User: Which surface does this antibody Fv cover on its target, a DUF5659 domain-containing protein from Arcobacteraceae?

Target sequence: MNNKTTHLINILTQLLDGKKLSSIDIRASNSNQYFCTIKNNGIELIEVIKPNLTNRGYHLERRLNLSDDNLKKAKQYLDKLKGIV

Starting design: VH: DVQLQESGPSLVKPSQTLSLTCSVTGDSVRYFEYSWIRKFPGNRLEYMGYVLAVKLSEYNPSLKSRISITRDTSKNQYYLDLNSVTTEDTATYYCANSSSEYWGQGTLVTVSA VL: DIVLTQSPATLSVTPGNSVSLSCRASQSVVDFLHWYQQKSHESPRLLIKYASESVSGIPSRFRGRGRGTRFRLSINSVETEDFGMYFCQQTLGKHQTFGGGTKLEIK

Modelled complex:
């Protein structure tokens, strides 16, 4: 299993647990690519711009859209990444 | 924070259905995936299955013929039904969220004639 | 199913000493391996997630390492509240499984 797939599994698991995630919460460089991949697989994310605590910059906070259909899609994608049906 | 609490009978007769409820309170609880885990005498843990939506549940294959895990979103409650129990189903039953950061207190269910 | 084998079954230690607990998987689980503590009459408590990731509220004396099929939980300078059962769990396989546990007891 490659590093991209491992990171995707990790991110999806946390999102399905109701967590809000930003690039600072991901243990990989260029973490925006993983959120893009998730969205490209038909999973809707709610993205909120948050000001950085220590400077004038901003970051995106992401969570799953909470509809039952979206949660089902997210779980199905997670299962596919893990190599299960 | 999220709080989970199991409830149901502490004694069930063989061949009956064991039915437990997990009541969940706290932020955003209706959108979490919830699991049931049981601990047998002798400290062996068994993952039983989960529910995310009414039609999206998955079960341990050893239990698949007799288990049902469901939810009632309006009550923030999750249910375990285990049919045709035997004394080997005597265990402490826990509900937990998918990341296993939050666990209920556990409820001991004894299956005895 | 992925079998997790924990060793030793029982580990006796004097408080202040350090220990290392082993979990071996029957096939690779990458880093999808988590550690729990369970004391008598309590619910399991998550200690380490994803082999080595710290969990909020868990003392830093608990550390995990490993990848693939071999994992260890280290407890640096064991304290009296640390005695109890320790379980590993994998979440990569089709069905989640737990190890048989290691009992940590006072020597």
């Amino acid at each position: 299993m490659n590093n991209k797939t491992t990171h995707l599994i990790n991110i999806l698991t946390q999102l399905l647990d109701g967590k809000k995630l930003s690039s600072i919460d991901i243990r990989a460089s260029n973490s925006n690519q993983y959120f893009c991949t998730i969205k490209n697989n038909g999973i809707e994310l709610i993205e909120v711009i948050k000001p950085n605590l220590t400077n004038r910059g901003y970051h995106l906070e992401r969570r799953l859209n909470l509809s039952d259909d979206n949660l089902k899609k997210a779980k199905q994608y997670l299962d596919k990444l893990k190599g299960i049906v | 924070d999220v709080q989970l609490q199991e409830s149901g009978p502490s004694l069930v007769k063989p061949s009956q259905t064991l039915s437990l409820t997990c009541s969940v309170t706290g932020d955003s609880v209706r959108y979490f995936e919830y699991s049931w885990i049981r601990k047998f005498p002798g400290n062996r843990l068994e993952y039983m299955g989960y529910v995310l939506a009414v039609k999206l549940s998955e079960y341990n294959p050893s239990l698949k013929s007799r288990i049902s895990i469901t939810r009632d979103t309006s009550k923030n409650q999750y249910y375990l039904d285990l049919n045709s129990v035997t004394t080997e189903d005597t265990a402490t039953y826990y509900c937990a969220n998918s990341s296993s950061e939050y666990w209920g207190q556990g409820t001991l269910v004894t299956v005895s004639a | 199913d992925i079998v997790l084998t924990q060793s030793p079954a029982t580990l006796s230690v004097t408080p202040g000493n350090s220990v290392s607990l082993s979990c071996r998987a029957s096939q690779s689980v990458v880093d999808f391996l988590h550690w729990y503590q369970q004391k008598s009459h309590e619910s399991p408590r998550l200690l380490i997630k994803y082999a080595s990731e710290s969990v909020s509220g868990i003392p830093s004396r608990f550390r995990g390492r490993g990848r693939g099929t071999r994992f260890r939980l280290s407890i640096n300078s064991v304290e009296t509240e640390d005695f109890g059962m320790y379980f590993c769990q994998q979440t990569l396989g089709k069905h989640q499984t737990f190890g048989g546990g290691t009992k940590l007891e006072i020597k």

Model: It covers a largely helical face, with VH around target Asp17, Gly18 and Leu71 to Lys75, and VL against Met1, Thr6, Ile9, Lys82 and Ile84. Numbering is sequential along each chain. All structures and outcomes here are computed predictions, not experimental measurements.

User: What happens in the first trial, VH E101K with VL L92F?

Model: VH Glu101, in CDR-H3, sits near the like-charged target Asp17, while VL Leu92, in CDR-L3, rests against Met1 and Lys82. The pair ranks worse than the start. No reliable binding pose emerges, and the two effects cannot be separated here.

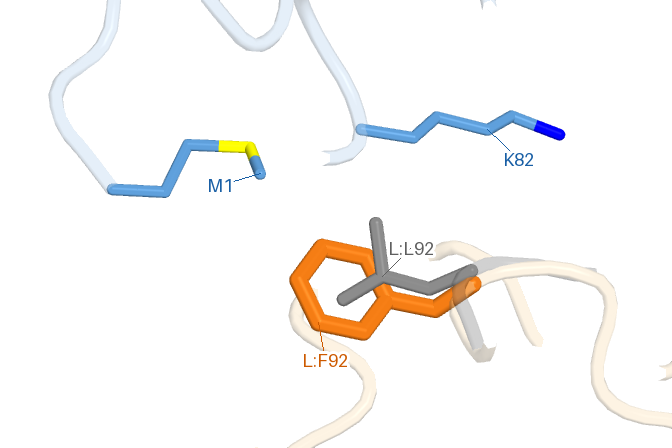
VL L92F overlaid on the earlier pose near Met1 and Lys82, with the old side chain gray, the new one orange and target residues blue. In every panel, a dashed line is a polar contact in that particular model; only those that persist from model to model count as bonds in the text.

User: And VH Y31R with VH E101H?

Model: Tyr31, in CDR-H1, has no consistent target contact, and Glu101 lies near target Asp17. The predicted effect is negative, and the pose is uncertain. Removing that like charge again brings no benefit, though the accompanying substitution could mask one.

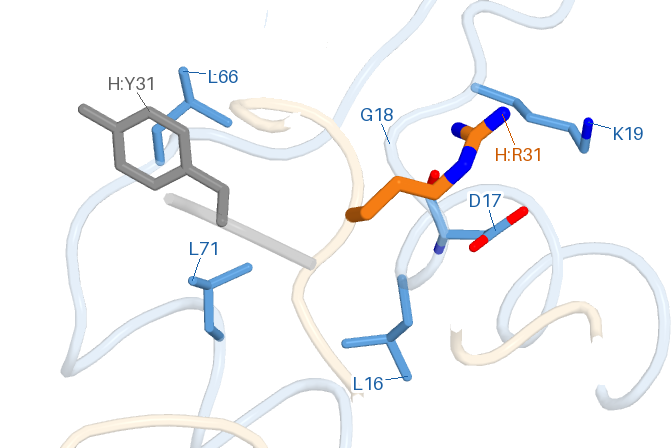
VH Y31R overlaid on the earlier pose near target Asp17, Gly18 and Lys19.

User: What about VH S98G?

Model: Ser98, in CDR-H3, hydrogen-bonds to target Asp17. This variant ranks better and becomes the running best. Gly98 only grazes Asp17, but backbone hydrogen bonds appear from VH Ser99 to Asp17 and from VH Arg30 to Gly18. Glycine may let the loops settle more snugly.

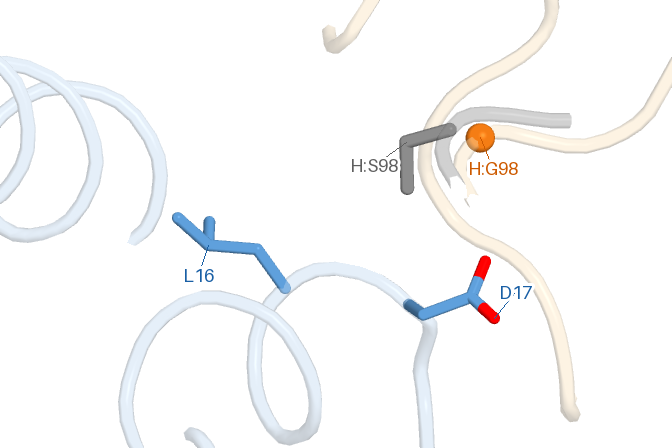
VH S98G beside target Leu16 and Asp17.

User: How does VL L92F fare alone?

Model: Leu92 now leans on target Lys82. The substitution ranks worse than the running best and leaves the pose unresolved. A rigid aromatic ring may fit poorly here, which could also contribute to the first trial's result.

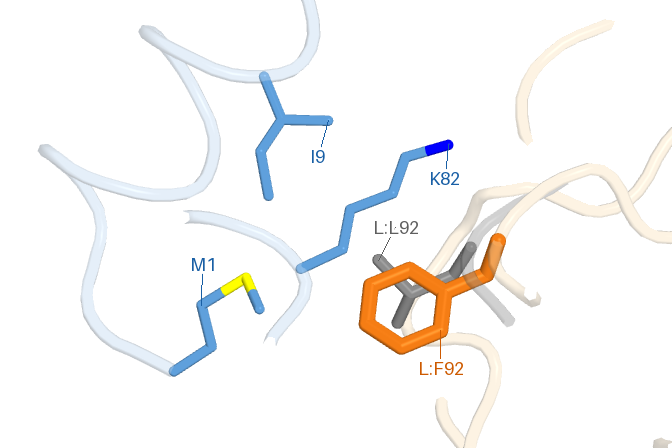
VL L92F near target Met1, Ile9 and Lys82.

User: What does VH N97E with VL T91P do?

Model: VH Asn97 brushes target Asp17, and VL Thr91 makes a backbone hydrogen bond to Lys82. Together they rank far worse, without a dependable pose. Glutamate might repel Asp17, or proline might distort CDR-L3.

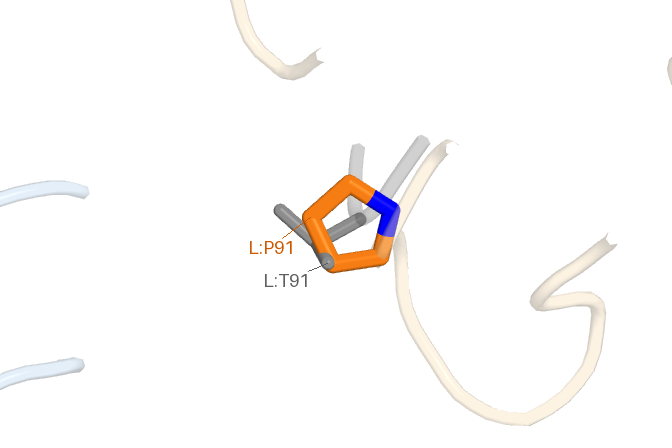
VL T91P overlaid on the earlier pose, with no target residue close enough to draw.

User: And VL V30L with VL E53H?

Model: Val30, in CDR-L1, contacts target Met1, while Glu53, in CDR-L2, just reaches Arg27. The predicted effect is strongly negative. The pose becomes uncertain, perhaps through crowding by leucine or a lost attraction to Arg27.

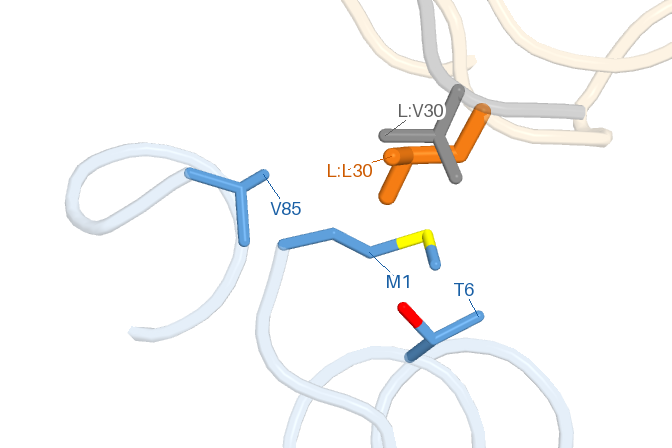
VL V30L near target Met1, Thr6 and Val85.

User: What comes of VH L52Q with VL K94L?

Model: VH Leu52, in CDR-H2, nestles among target Leu16, Leu71 and Lys75, and VL Lys94 lies along Ile84. This combination ranks far worse and yields no trustworthy pose. Polar glutamine plausibly suits that greasy patch poorly, but its effect is not isolated.

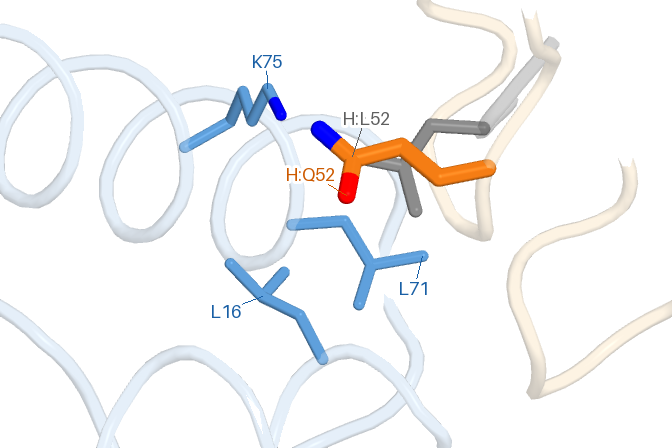
VH L52Q overlaid on the earlier pose near target Leu16, Leu71 and Lys75.

User: Does VH V29I matter?

Model: Val29, in CDR-H1, makes no lasting target contact. The ranking is about the same, so the running best stands. Isoleucine makes none either, which probably explains the indifference.

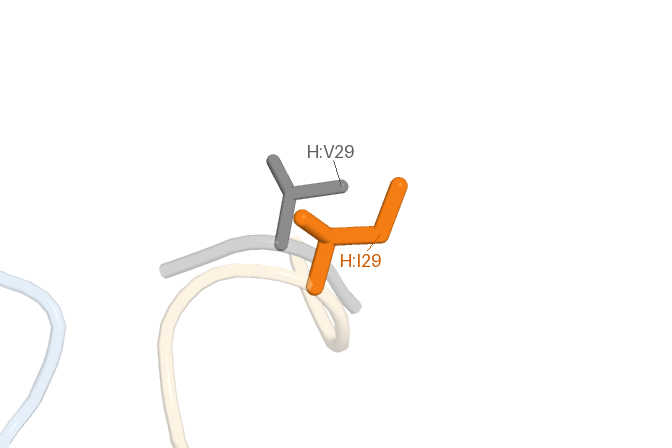
VH V29I, with no target residue close enough to draw.

User: How about VH Y31K with VL G93D?

Model: VH Tyr31 now rests on target Asp17, and VL Gly93 skims Ile84. The result ranks far worse, with no settled pose. Aspartate may restrict CDR-L3 or sit badly beside the hydrophobic Ile84, although the lysine could also be responsible.

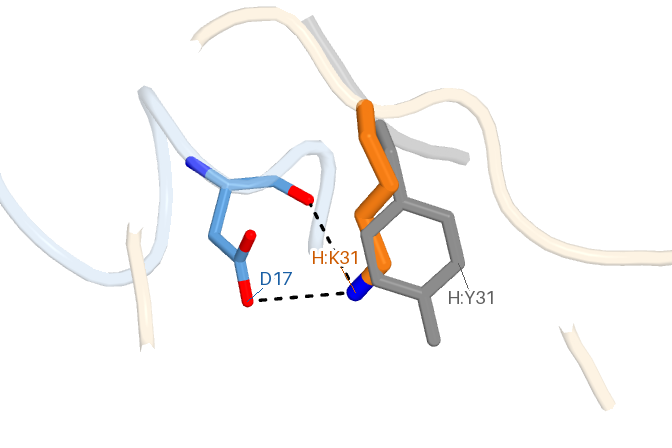
VH Y31K beside target Asp17.

User: What happens with VH E33R?

Model: Glu33, in CDR-H1, forms a salt bridge with target Lys75. The predicted effect is strongly positive, making this the running best. Arg33 pairs with Asp17 instead, VH Glu58 takes over the bridge to Lys75, and VL Phe32 gains contact with Asn10. The backbone bonds from VH Arg30 and Ser99 disappear, as does Tyr31's packing. Giving both target charges a partner likely outweighs those losses.

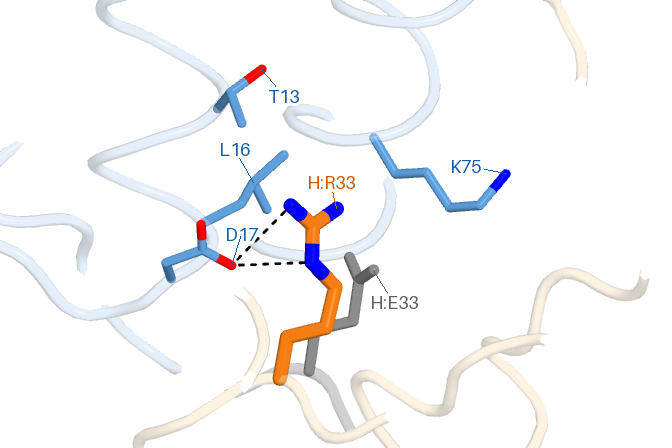
VH E33R among target Thr13, Leu16, Asp17 and Lys75.

User: And VH F32G with VL F32S?

Model: VH Phe32 covers target Asp17 and Gly18, while VL Phe32 covers Thr6, Ile9 and Asn10. The pair ranks worse. The glycine scarcely reaches Leu16 and Asp17, and the serine hydrogen-bonds to Asn10. Further hydrogen bonds, from VL Asp31 to Asn10 and VL Gly93 to Lys82, apparently cannot replace the lost ring packing.

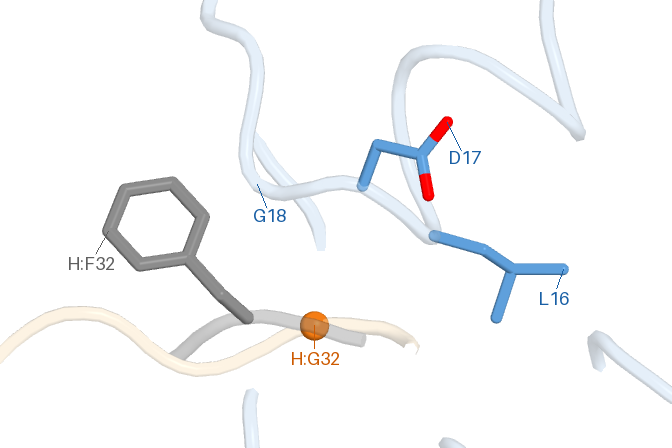
VH F32G near target Leu16, Asp17 and Gly18.

User: What about VH F32Y with VH A53H?

Model: Phe32 lies over target Asp17 and Gly18, and Ala53, in CDR-H2, lightly touches Asp68 and Leu71. This trial ranks far worse. Tyr32 keeps only Gly18, while His53 presses against Asp68 and hydrogen-bonds to it. Either larger side chain might crowd the interface.

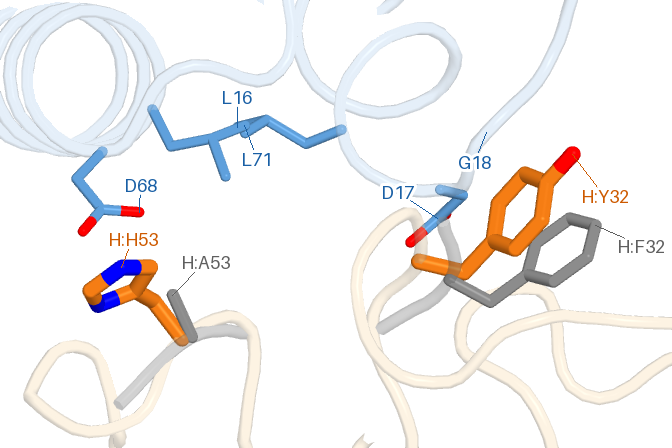
VH F32Y and A53H near target Asp17, Gly18, Asp68 and Leu71.

User: How does VH S100R do?

Model: Ser100, in CDR-H3, has no persistent target contact. The predicted effect is negative. Arginine finds no steady partner either, so the contacts do not explain the drop.

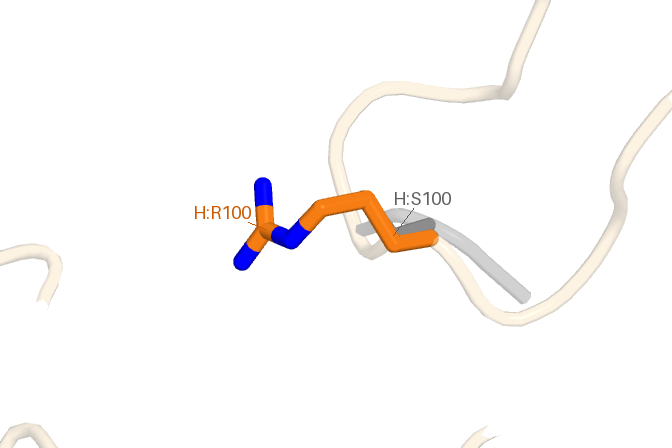
VH S100R, with no target residue close enough to draw.

User: And VH F32W?

Model: Phe32 sits against target Asp17 and Gly18. With tryptophan, the design ranks worse. The larger ring keeps both contacts and adds Leu66, so its bulk may cost more than the extra contact provides.

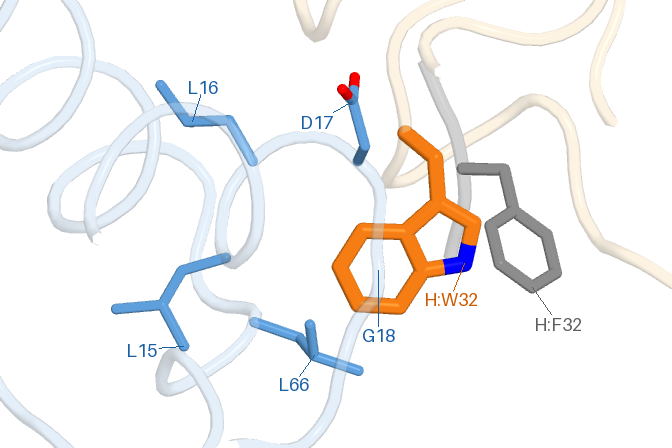
VH F32W near target Asp17, Gly18 and Leu66.

User: What about VH F32P with VL T91I?

Model: VH Phe32 meets target Asp17 and Gly18, and VL Thr91 bonds to Lys82 through the backbone. The pair ranks better and becomes the running best. Pro32 contacts Asp17, Leu66 and Leu71, while Ile91 preserves the backbone bond. A compact ring may suit those leucines, but neither substitution can be credited alone.

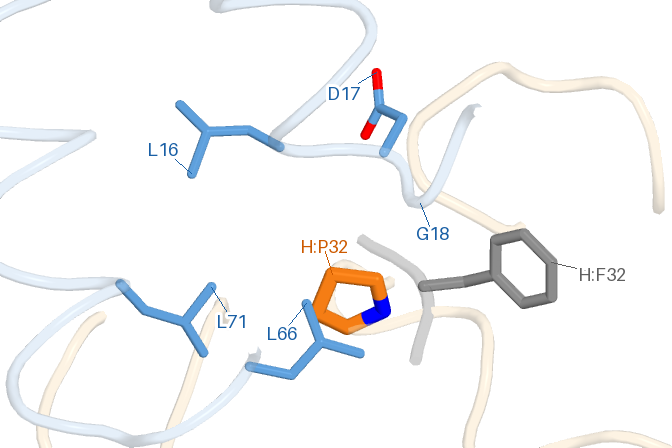
VH F32P near target Asp17, Leu66 and Leu71.

User: What does VH Y31G with VH V54L change?

Model: Tyr31 now only brushes target Asp17, as Val54 does Asp68. The predicted effect is neutral, and neither is kept. Gly31 grazes Asp17 and Gly18, Leu54 grazes Asp68, and VL Leu92 gains contact with Lys82. Both VH positions seem peripheral.

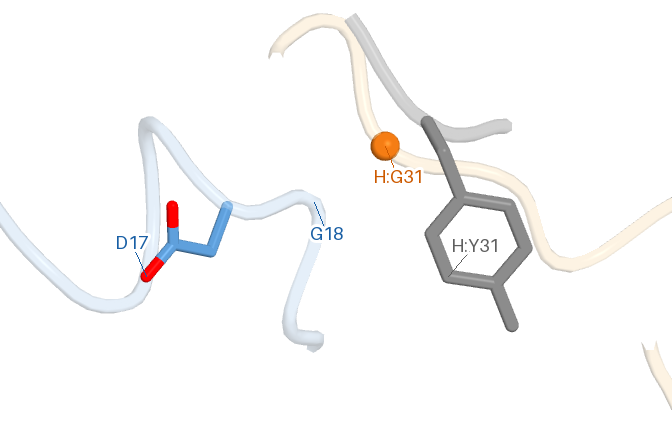
VH Y31G near target Asp17 and Gly18.

User: And VH Y31S alone?

Model: Tyr31 has just that faint contact with target Asp17. The variant ranks about level with the running best, which stays. Serine touches Asp17 equally lightly, and VH Pro32 adds Leu16 and Gly18. The tyrosine ring appears dispensable here.

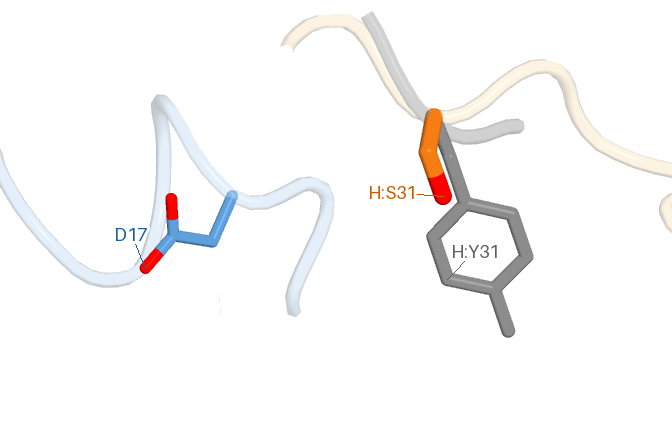
VH Y31S beside target Asp17.

User: How about VL V30L with VL K94Y?

Model: Val30 hardly reaches target Thr6, and Lys94 rests on Ile84. These substitutions rank worse. Leu30 sits more fully against Thr6 and Tyr94 keeps Ile84, so the contacts offer no clear explanation.

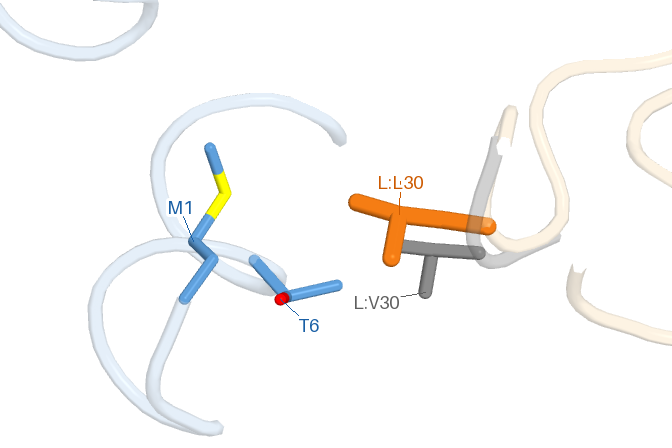
VL V30L near target Met1 and Thr6.

User: Which design is best overall?

Model: The one carrying VH F32P, E33R and S98G with VL T91I. It ranks far better than the start, and its interface is predicted with confidence.

Final design: VH: DVQLQESGPSLVKPSQTLSLTCSVTGDSVRYPRYSWIRKFPGNRLEYMGYVLAVKLSEYNPSLKSRISITRDTSKNQYYLDLNSVTTEDTATYYCANGSSEYWGQGTLVTVSA VL: DIVLTQSPATLSVTPGNSVSLSCRASQSVVDFLHWYQQKSHESPRLLIKYASESVSGIPSRFRGRGRGTRFRLSINSVETEDFGMYFCQQILGKHQTFGGGTKLEIK

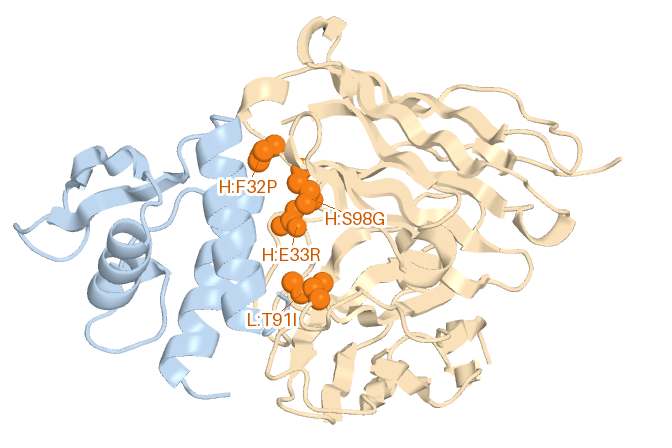
The final complex, with the target pale blue, the binder pale orange and side chains that differ from the start as orange spheres.

User: What does this target want from a binder?

Model: The predictions favor matched charges, above all VH Arg33 against target Asp17, accompanied by VH Glu58 against Lys75 and VH Glu101 against Lys19. They also favor modestly sized nonpolar side chains around target Leu16, Leu66 and Leu71, supplied by VH Pro32, Leu52 and Leu56, and glycine at VH position 98.

On VL, the favored design keeps aromatic Phe32 over target Thr6, Ile9 and Asn10, Leu92 against Ile9, Lys94 along Ile84, and a backbone hydrogen bond from Ile91 to Lys82.

Single substitutions argue against tryptophan at VH 32, arginine at VH 100 and phenylalanine at VL 92. Paired ones more tentatively discourage a polar residue at VH 52, proline at VL 91 and leucine at VL 30. Extra contacts alone do not reliably improve the predicted fit.